The site addressed here on YafQ, an mRNA interferase from Lactobacillales, posed a problem of mixed chemistry. Nonpolar side chains from helices and strands lay among acidic and basic groups and beside the amino terminus, so a binder had to cover greasy surface without leaving polar groups stranded. The binder was an antibody Fv, examined as a ranked series of variants. All structures and changes in binding were computed, not measured.

Target: MKIEQTPSFKRDFKKLKKKHYDMNELKKAVETLVVQDSQRLMTKYKDHALKGQWKGYRELHIEGDWLLIYKINHEAIILTLVRTGSHDELL

Starting Fv: VH: EVQLVQSGAEVKKPGASVKVSCKASGYTFTDYNMHWVRQAPGQGLEWIGGIVILFDIPVYRRKFQGRVTMTADTSTSTVYMELSSLRSEDTAVYYCAREGDYSRFDVWGQGTLVTVSS VL: DVQVTQSPSSLSASVGDRVTITCRSSQSVPYLQPKPLISWYLHKPGKAPQLLIYEHSRRASGVPDRFSGSGSGTDFTLTISSLQPEDFATYYCMQANFSNFTFGQGTKVEIK

Predicted starting complex, target first:
């Protein structure tokens, strides 16, 4: 499965790293998507589809108020990392 | 111009380990995943595992779990596969292959013969 | 466990023949991936495998028009419309599901 990053995600990533977020927790969330651990995605990460202006996107909760917004192209098997950060900053 | 160049042939004894390298050139290394596929004499192609290079996430076929380690070095654009506790049935040609979109293996290395003999 | 079955295991053919190779994929129900993808590879002794077809029916760059792929659901076909001398090789289908990759056992195409 190919993983892509948006320019916004790259900026979000750098911002959170400078704020000393534990980026290993982001890696664990991405790994869970890669291996398709559905139970862990649905329970620990609260993974769900977004609605409204975010229709076609999904979000999971890495920990606390920390979100990952992503999209999957099922035809090309591409995981696109779109945004990451706090609920208030992203939504 | 996209190329994958593998390390040379290896001869090993049972119980040893082997580490095969795959150096990529001609593209952005972290934009693609890398896989390892082998073919034993008289056998078909067998997927061993792969690595999501961007996040350093290896995924292994269950058969190889616990014996294989895949790593990537972004500074040299090189992927490594290490297979431990070698047995005679591990004698094979080992290929690295790049995964693009649609999960296609579009570029392959030249292959590395690993021979396990007592 | 995921199984991918090719048919036939081998065949003999002459230059100019139409050759058909079938691949039966196993079903998998991953959380976020509704359908597996099928790709086809050509492999000759002493050479690296070569991608022929991906996404069931799309030819890879540089692959001649005589190679075509088709199929849906669990049944897929590689067709060589007019076999050429360079087409004598072993052909493999591969099923891909997110992080799971499985080759068929191969079909050897030999000169008659």
């Amino acid at each position: 499965m190919k993983i892509e990053q948006t320019p916004s995600f790259k900026r979000d990533f750098k911002k959170l790293k400078k704020k000393h977020y534990d980026m290993n927790e982001l890696k664990k969330a991405v790994e869970t998507l890669v291996v398709q651990d559905s139970q862990r995605l649905m329970t620990k990460y609260k993974d769900h589809a977004l609605k409204g202006q975010w229709k076609g996107y999904r979000e999971l909760h890495i920990e606390g108020d920390w979100l990952l917004i992503y999209k999957i192209n099922h035809e090309a098997i591409i995981l696109t990392l779109v945004r990451t950060g706090s609920h208030d900053e992203l939504l | 111009e996209v190329q994958l160049v593998q390390s040379g042939a290896e001869v090993k004894k049972p119980g040893a380990s082997v580490k095969v390298s795959c150096k990529a050139s001609g593209y952005t290394f972290t934009d693609y995943n890398m896989h390892w596929v082998r073919q034993a004499p008289g056998q078909g192609l067998e997927w061993i595992g792969g690595i999501v290079i961007l996040f350093d996430i290896p995924v292994y076929r269950r058969k190889f779990q616990g014996r294989v380690t895949m790593t990537a070095d972004t500074s040299t654009s090189t992927v490594y596969m290490e297979l431990s506790s070698l047995r005679s049935e591990d004698t094979a040609v080992y290929y690295c292959a790049r995964e693009g979109d649609y999960s296609r293996f579009d570029v392959w290395g030249q292959g590395t013969l690993v021979t396990v003999s007592s | 466990d995921v199984q991918v079955t090719q048919s036939p295991s081998s065949l003999s053919a002459s230059v100019g023949d139409r050759v058909t190779i079938t691949c039966r994929s196993s079903q998998s129900v991953p959380y976020l991936q509704p359908k597996p993808l099928i790709s086809w590879y050509l492999h000759k002794p002493g050479k690296a495998p070569q991608l022929l077809i991906y996404e069931h029916s799309r030819r890879a760059s540089g692959v001649p028009d005589r190679f075509s792929g088709s199929g849906s659901g669990t049944d897929f076909t590689l067709t060589i419309s007019s076999l050429q001398p360079e087409d004598f090789a072993t052909y493999y289908c591969m099923q891909a599901n997110f992080s799971n990759f499985t080759f068929g056992q191969g079909t050897k195409v030999e000169i008659k």

The prefixes H: and L: mark the heavy and light chains, and unprefixed residues belong to the target. Numbering runs sequentially along each chain.

In the starting model, CDR-H2 covered Ile3 and the helix bearing Val30, CDR-L1 reached from Leu41 to Ile77, and residues from both chains surrounded Met1. Each design was made from and compared with the baseline, the best variant up to that point.

## Design 1: L:P34G

With L:P34G in CDR-L1, predicted binding fell sharply. The proline had rested against His74, whereas the glycine variant could not be placed reliably. Lost nonpolar surface or a looser loop may have been responsible.

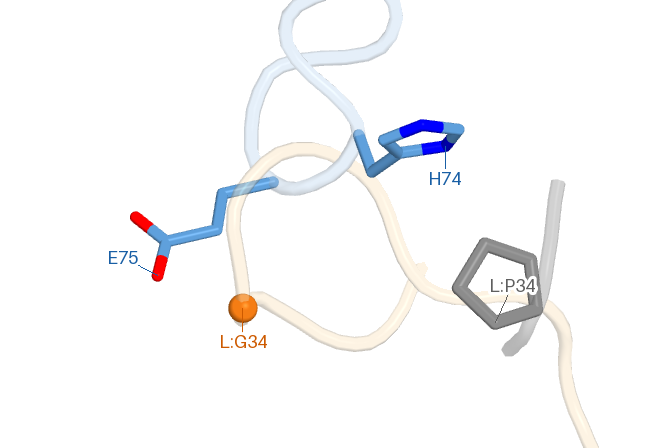
L:P34G laid onto the earlier pose near His74 and Glu75, with the old side chain gray, the new orange and target residues blue. Only one of the repeated predictions is pictured each time, with dashes for its possible hydrogen bonds; only those that persist from model to model count as bonds in the text.

## Design 2: H:D31S and L:Q33S

The interface with H:D31S and L:Q33S was computed to be about as good as the baseline's, and neither was kept. Before and after, H:31 only grazed Lys2 and L:33 only grazed the His74 region, suggesting that both were peripheral.

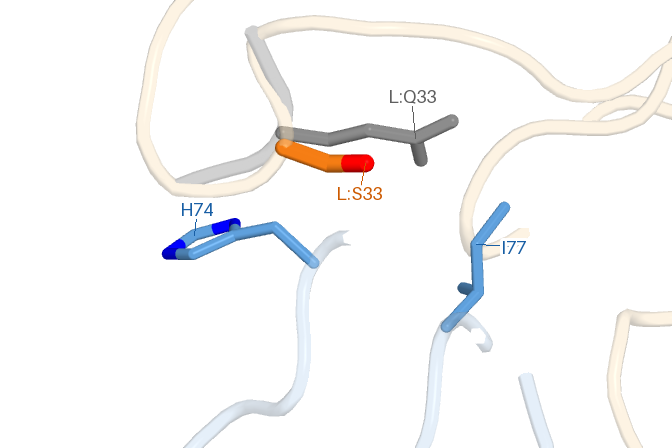
L:Q33S beside His74 and Ile77.

## Design 3: H:V59D

H:V59D left the Fv a much weaker predicted binder. This CDR-H2 valine had merely brushed target Val34 and Val35, and no dependable pose emerged with aspartate. A carboxylate may have been costly to desolvate beside two nonpolar side chains.

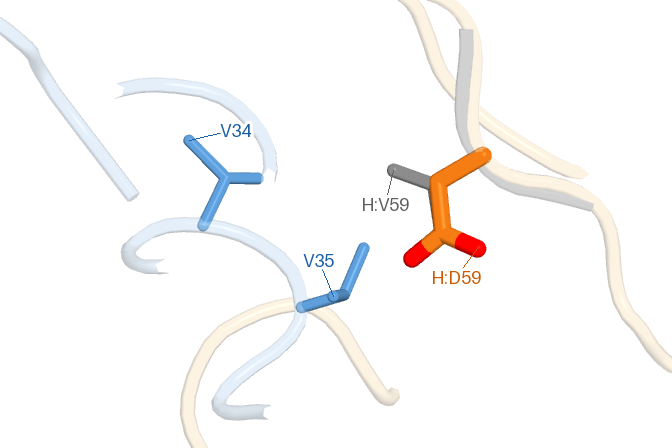
H:V59D laid onto the earlier pose near target Val34 and Val35.

## Design 4: L:P34V

Once the binder acquired L:P34V, the modelled complex was more stable, and this design became the baseline. Valine kept proline's contact with His74, while L:Pro30 now packed against Gln36. Taken with glycine, this suggested that the position needed nonpolar bulk or some backbone restraint, though not the ring itself.

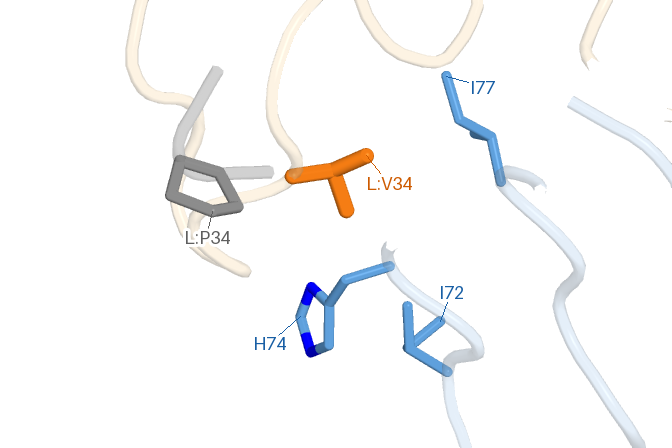
L:P34V with Ile72, His74 and Ile77.

## Design 5: H:Y102F and L:S99R

Making H:Y102F and L:S99R greatly reduced predicted binding. In CDR-H3, phenylalanine still lay against Glu75 and Ala76 but lost the backbone hydrogen bond to Ala76. In CDR-L3, arginine touched Val35, giving up serine's packing and hydrogen bond with target Val34. The two effects could not be separated.

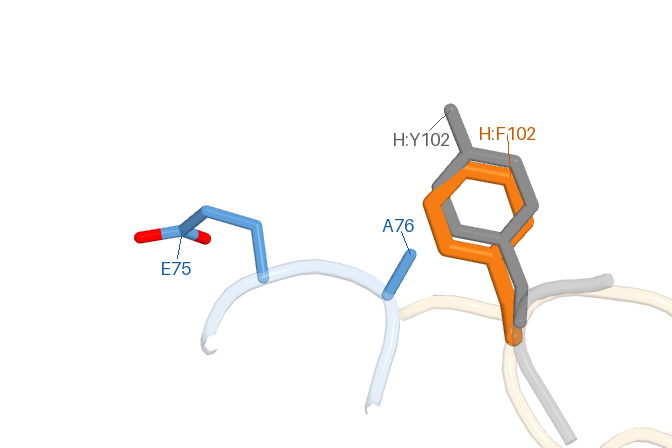
H:Y102F beside Glu75 and Ala76.

## Design 6: L:F98Y

For L:F98Y, the computed interface was far worse than the baseline's. Phenylalanine had sat among Met1, Gln36, Ile72 and Ile77, its backbone hydrogen-bonded to Met1. Tyrosine met Ala76 in a different pose, perhaps because that largely nonpolar pocket could not accommodate a hydroxyl.

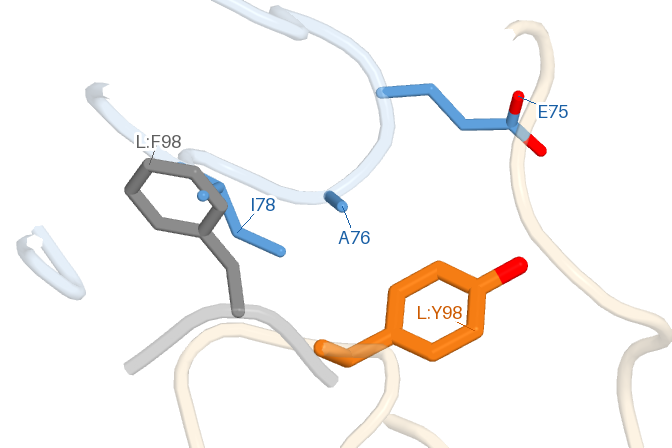
L:F98Y near Glu75, Ala76 and Ile78, with the old binder laid onto the new pose.

## Design 7: H:L54F

H:L54F gave a binder expected to be much weaker. Leucine had contacted Gln5 on a strand, but phenylalanine met Phe13, Met23 and Lys27 in an altered pose. The ring may have been too bulky for the original arrangement.

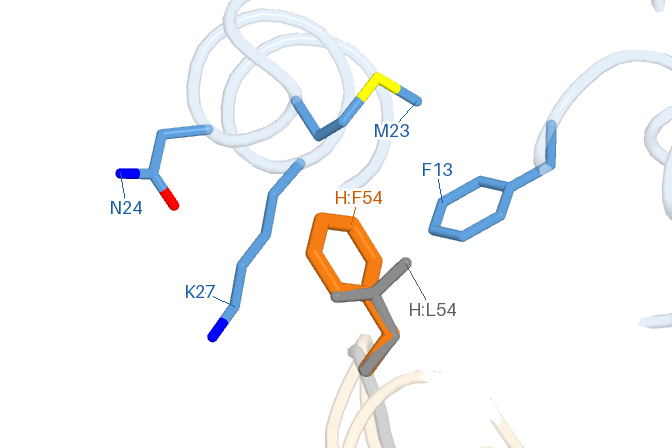
H:L54F near Phe13, Met23, Asn24 and Lys27, with the old binder laid onto the new pose.

## Design 8: L:P30S

With L:P30S, the complex was predicted to be more stable, and the substitution joined the baseline. Serine only skimmed Gln36, where proline had packed. H:Ser103 gained a hydrogen bond to the Met1 backbone, while those from H:Tyr102 to Ala76 and L:Tyr31 to Arg58 disappeared. These contacts did not readily explain the gain.

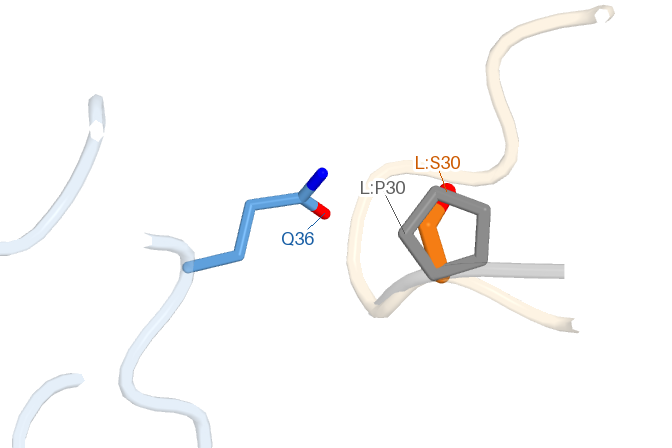
L:P30S beside Gln36.

## Design 9: H:F55E and L:Y31F

When H:F55E and L:Y31F were combined, predicted binding dropped steeply, leaving no trustworthy pose. H:Phe55 had covered Ile3, Val30 and Leu81, a patch probably ill suited to a charge. L:Tyr31 lost the hydroxyl with which it could bond to Asp47. Either substitution could have caused the decline.

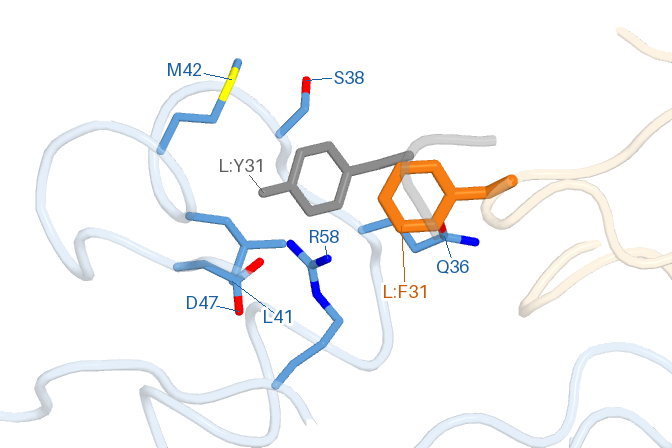
L:Y31F laid onto the earlier pose among Gln36, Ser38, Leu41, Met42, Asp47 and Arg58.

## Design 10: H:V52L and L:F98L

The modelled interface for H:V52L with L:F98L ranked far below the baseline's. H:Leu52 retained contact with Ile3 and target Val34. L:Leu98 held Met1, Gln36 and Ile77 but no longer reached Val34 or Ile72. An underfilled pocket was a plausible cause, although neither substitution was tested alone.

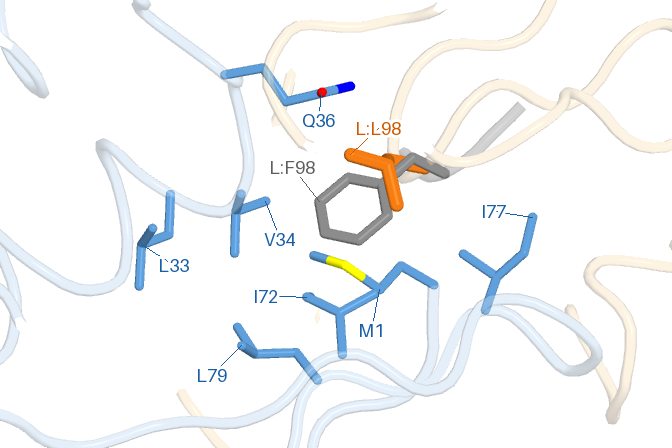
L:F98L among target residues including Met1, Val34, Gln36, Ile72 and Ile77.

## Design 11: H:I57N

H:I57N made the Fv a far weaker binder in the prediction. Isoleucine had spanned Val30, Glu31 and Val34 on the target helix, while asparagine scarcely reached Glu31. Neighboring H:Asp56 also lost its hold on Lys27, suggesting that nonpolar packing had seated this stretch of CDR-H2.

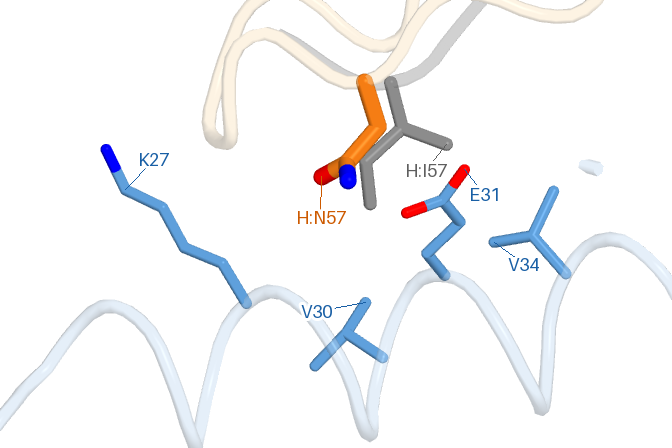
H:I57N with target Lys27, Val30, Glu31 and Val34.

## Design 12: H:L54V and L:S99F

After H:L54V and L:S99F, the computed complex was more stable, and both entered the baseline. The shorter H:Val54 largely withdrew from Gln5. L:Phe99 added packing against Met1 while still touching target Val34 and bonding to it backbone to backbone. Elsewhere, H:Val59 engaged Val35. Greater nonpolar burial may have helped, but neither substitution could be credited alone.

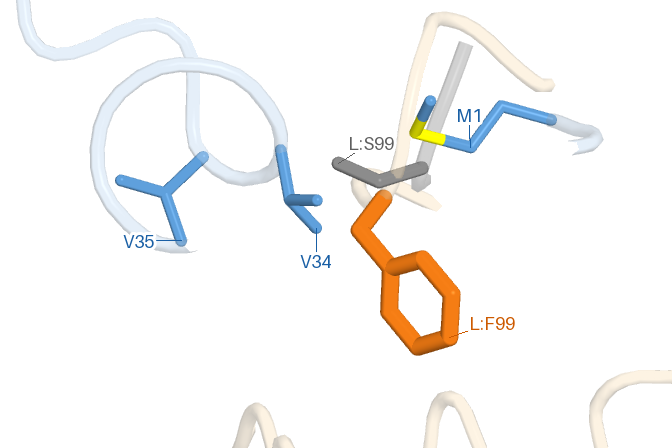
L:S99F with target Met1, Val34 and Val35.

## Design 13: L:Y31E

Introducing L:Y31E lowered predicted binding greatly. Tyrosine had lain across Ser38, Leu41 and Met42 and hydrogen-bonded to Asp47. Glutamate made no lasting contact, and L:Leu32 lost Gln36, Arg58 and Ile72. Removal of the ring and repulsion from Asp47 were both plausible causes.

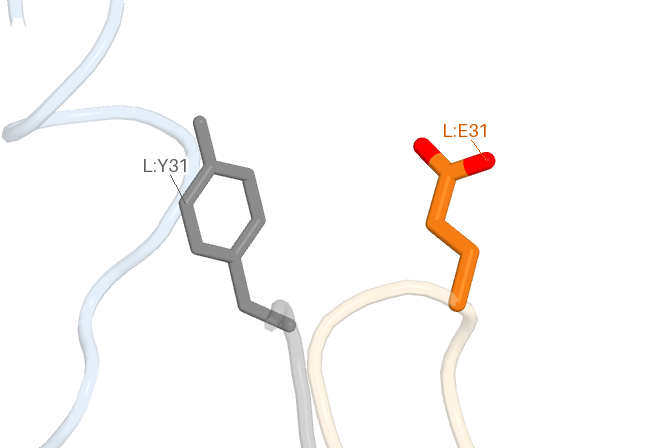
L:Y31E, with the old binder laid onto the new pose and no target residue near enough to draw.

## Design 14: H:V52M

With H:V52M, the interface was predicted to be worse than the baseline's. Methionine kept Ile3 and added target Val34, but H:Asp56 lost its backbone hydrogen bond to Lys27 and H:Glu99 its packing against Met1. Despite new light-chain contacts, the longer side chain may have disturbed the fit.

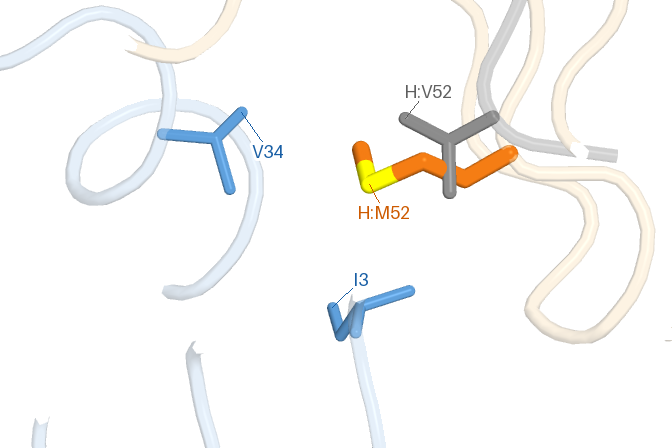
H:V52M beside target Ile3 and Val34.

## Design 15: H:V52I

H:V52I left a binder predicted to be about equally good, so valine stayed. Isoleucine also touched Ile3 and target Val34, and CDR-L1 gained contacts as L:Phe99 lost its backbone hydrogen bond. The branched shape shared with valine may have suited this position better than methionine's length.

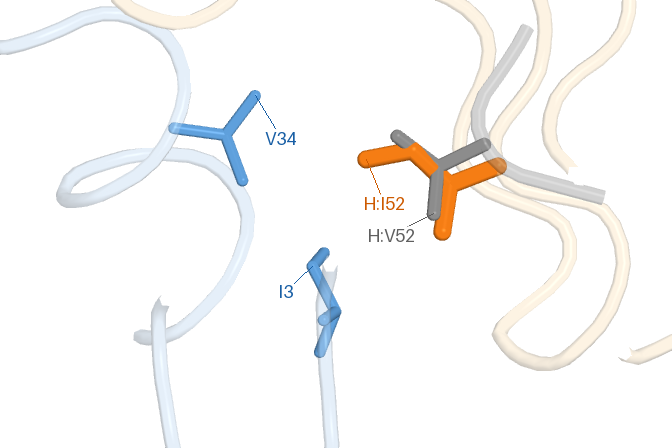
H:V52I beside target Ile3 and Val34.

## Design 16: H:E99R

On acquiring H:E99R in CDR-H3, the modelled complex became much less stable. Arginine, like glutamate, packed against Met1 and bonded to its backbone, but H:Ser103 and L:Phe99 lost contacts with that residue. A positive charge was probably unfavorable beside the amino terminus and Lys2.

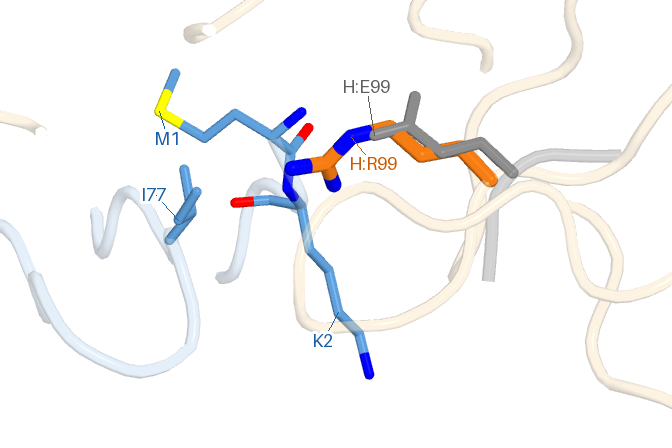
H:E99R with Met1, Lys2 and Ile77.

## Design 17: H:D56Q

With H:D56Q, predicted binding stayed about the same, and the baseline stood. Glutamine kept the backbone hydrogen bond to Lys27 but gave up aspartate's salt bridge, which therefore seemed to contribute little.

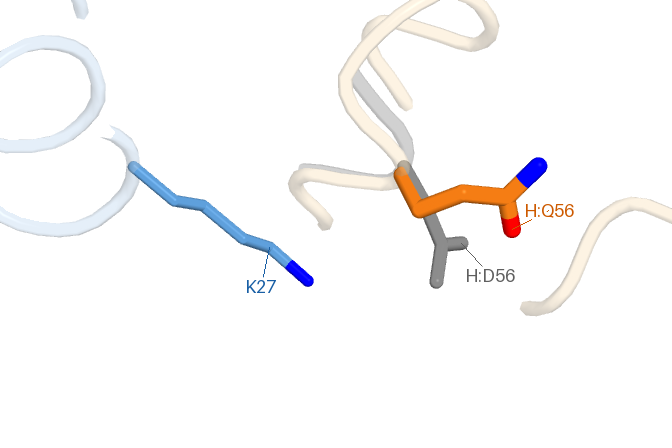
H:D56Q beside Lys27.

## What the predictions favored

Design 12 was the best overall, carrying L:P30S, L:P34V, L:S99F and H:L54V. Its predicted binding ranked far above that of the start, and its interface was modelled with confidence.

Final Fv: VH: EVQLVQSGAEVKKPGASVKVSCKASGYTFTDYNMHWVRQAPGQGLEWIGGIVIVFDIPVYRRKFQGRVTMTADTSTSTVYMELSSLRSEDTAVYYCAREGDYSRFDVWGQGTLVTVSS VL: DVQVTQSPSSLSASVGDRVTITCRSSQSVSYLQVKPLISWYLHKPGKAPQLLIYEHSRRASGVPDRFSGSGSGTDFTLTISSLQPEDFATYYCMQANFFNFTFGQGTKVEIK

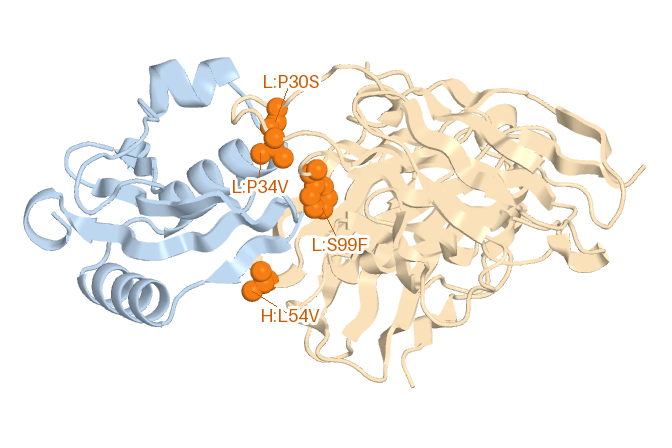
The final complex, with the target pale blue, the binder pale orange and side chains that differ from the start as orange spheres.

The predictions favored a binder that enclosed Met1. Phenylalanines at L:98 and L:99 packed against it, while H:Asn33, H:Ser103 and the acidic H:Glu99 hydrogen-bonded to its backbone. CDR-H2 did best with nonpolar groups facing Ile3 and the neighboring helix: valine or isoleucine at H:52, phenylalanine at H:55, isoleucine at H:57 and valine at H:59, with a modest aliphatic residue at H:54. In CDR-L1, the preferences were serine at L:30, tyrosine at L:31 reaching Leu41, Met42 and Asp47, and valine at L:34 against His74. H:31, H:56 and L:33 tolerated the polar replacements tried.

The predictions argued against a hydroxyl on the L:98 ring, an aromatic at H:54, methionine at H:52, glycine at L:34, a polar residue at H:57, negative charge at H:59 or L:31, and positive charge at H:99.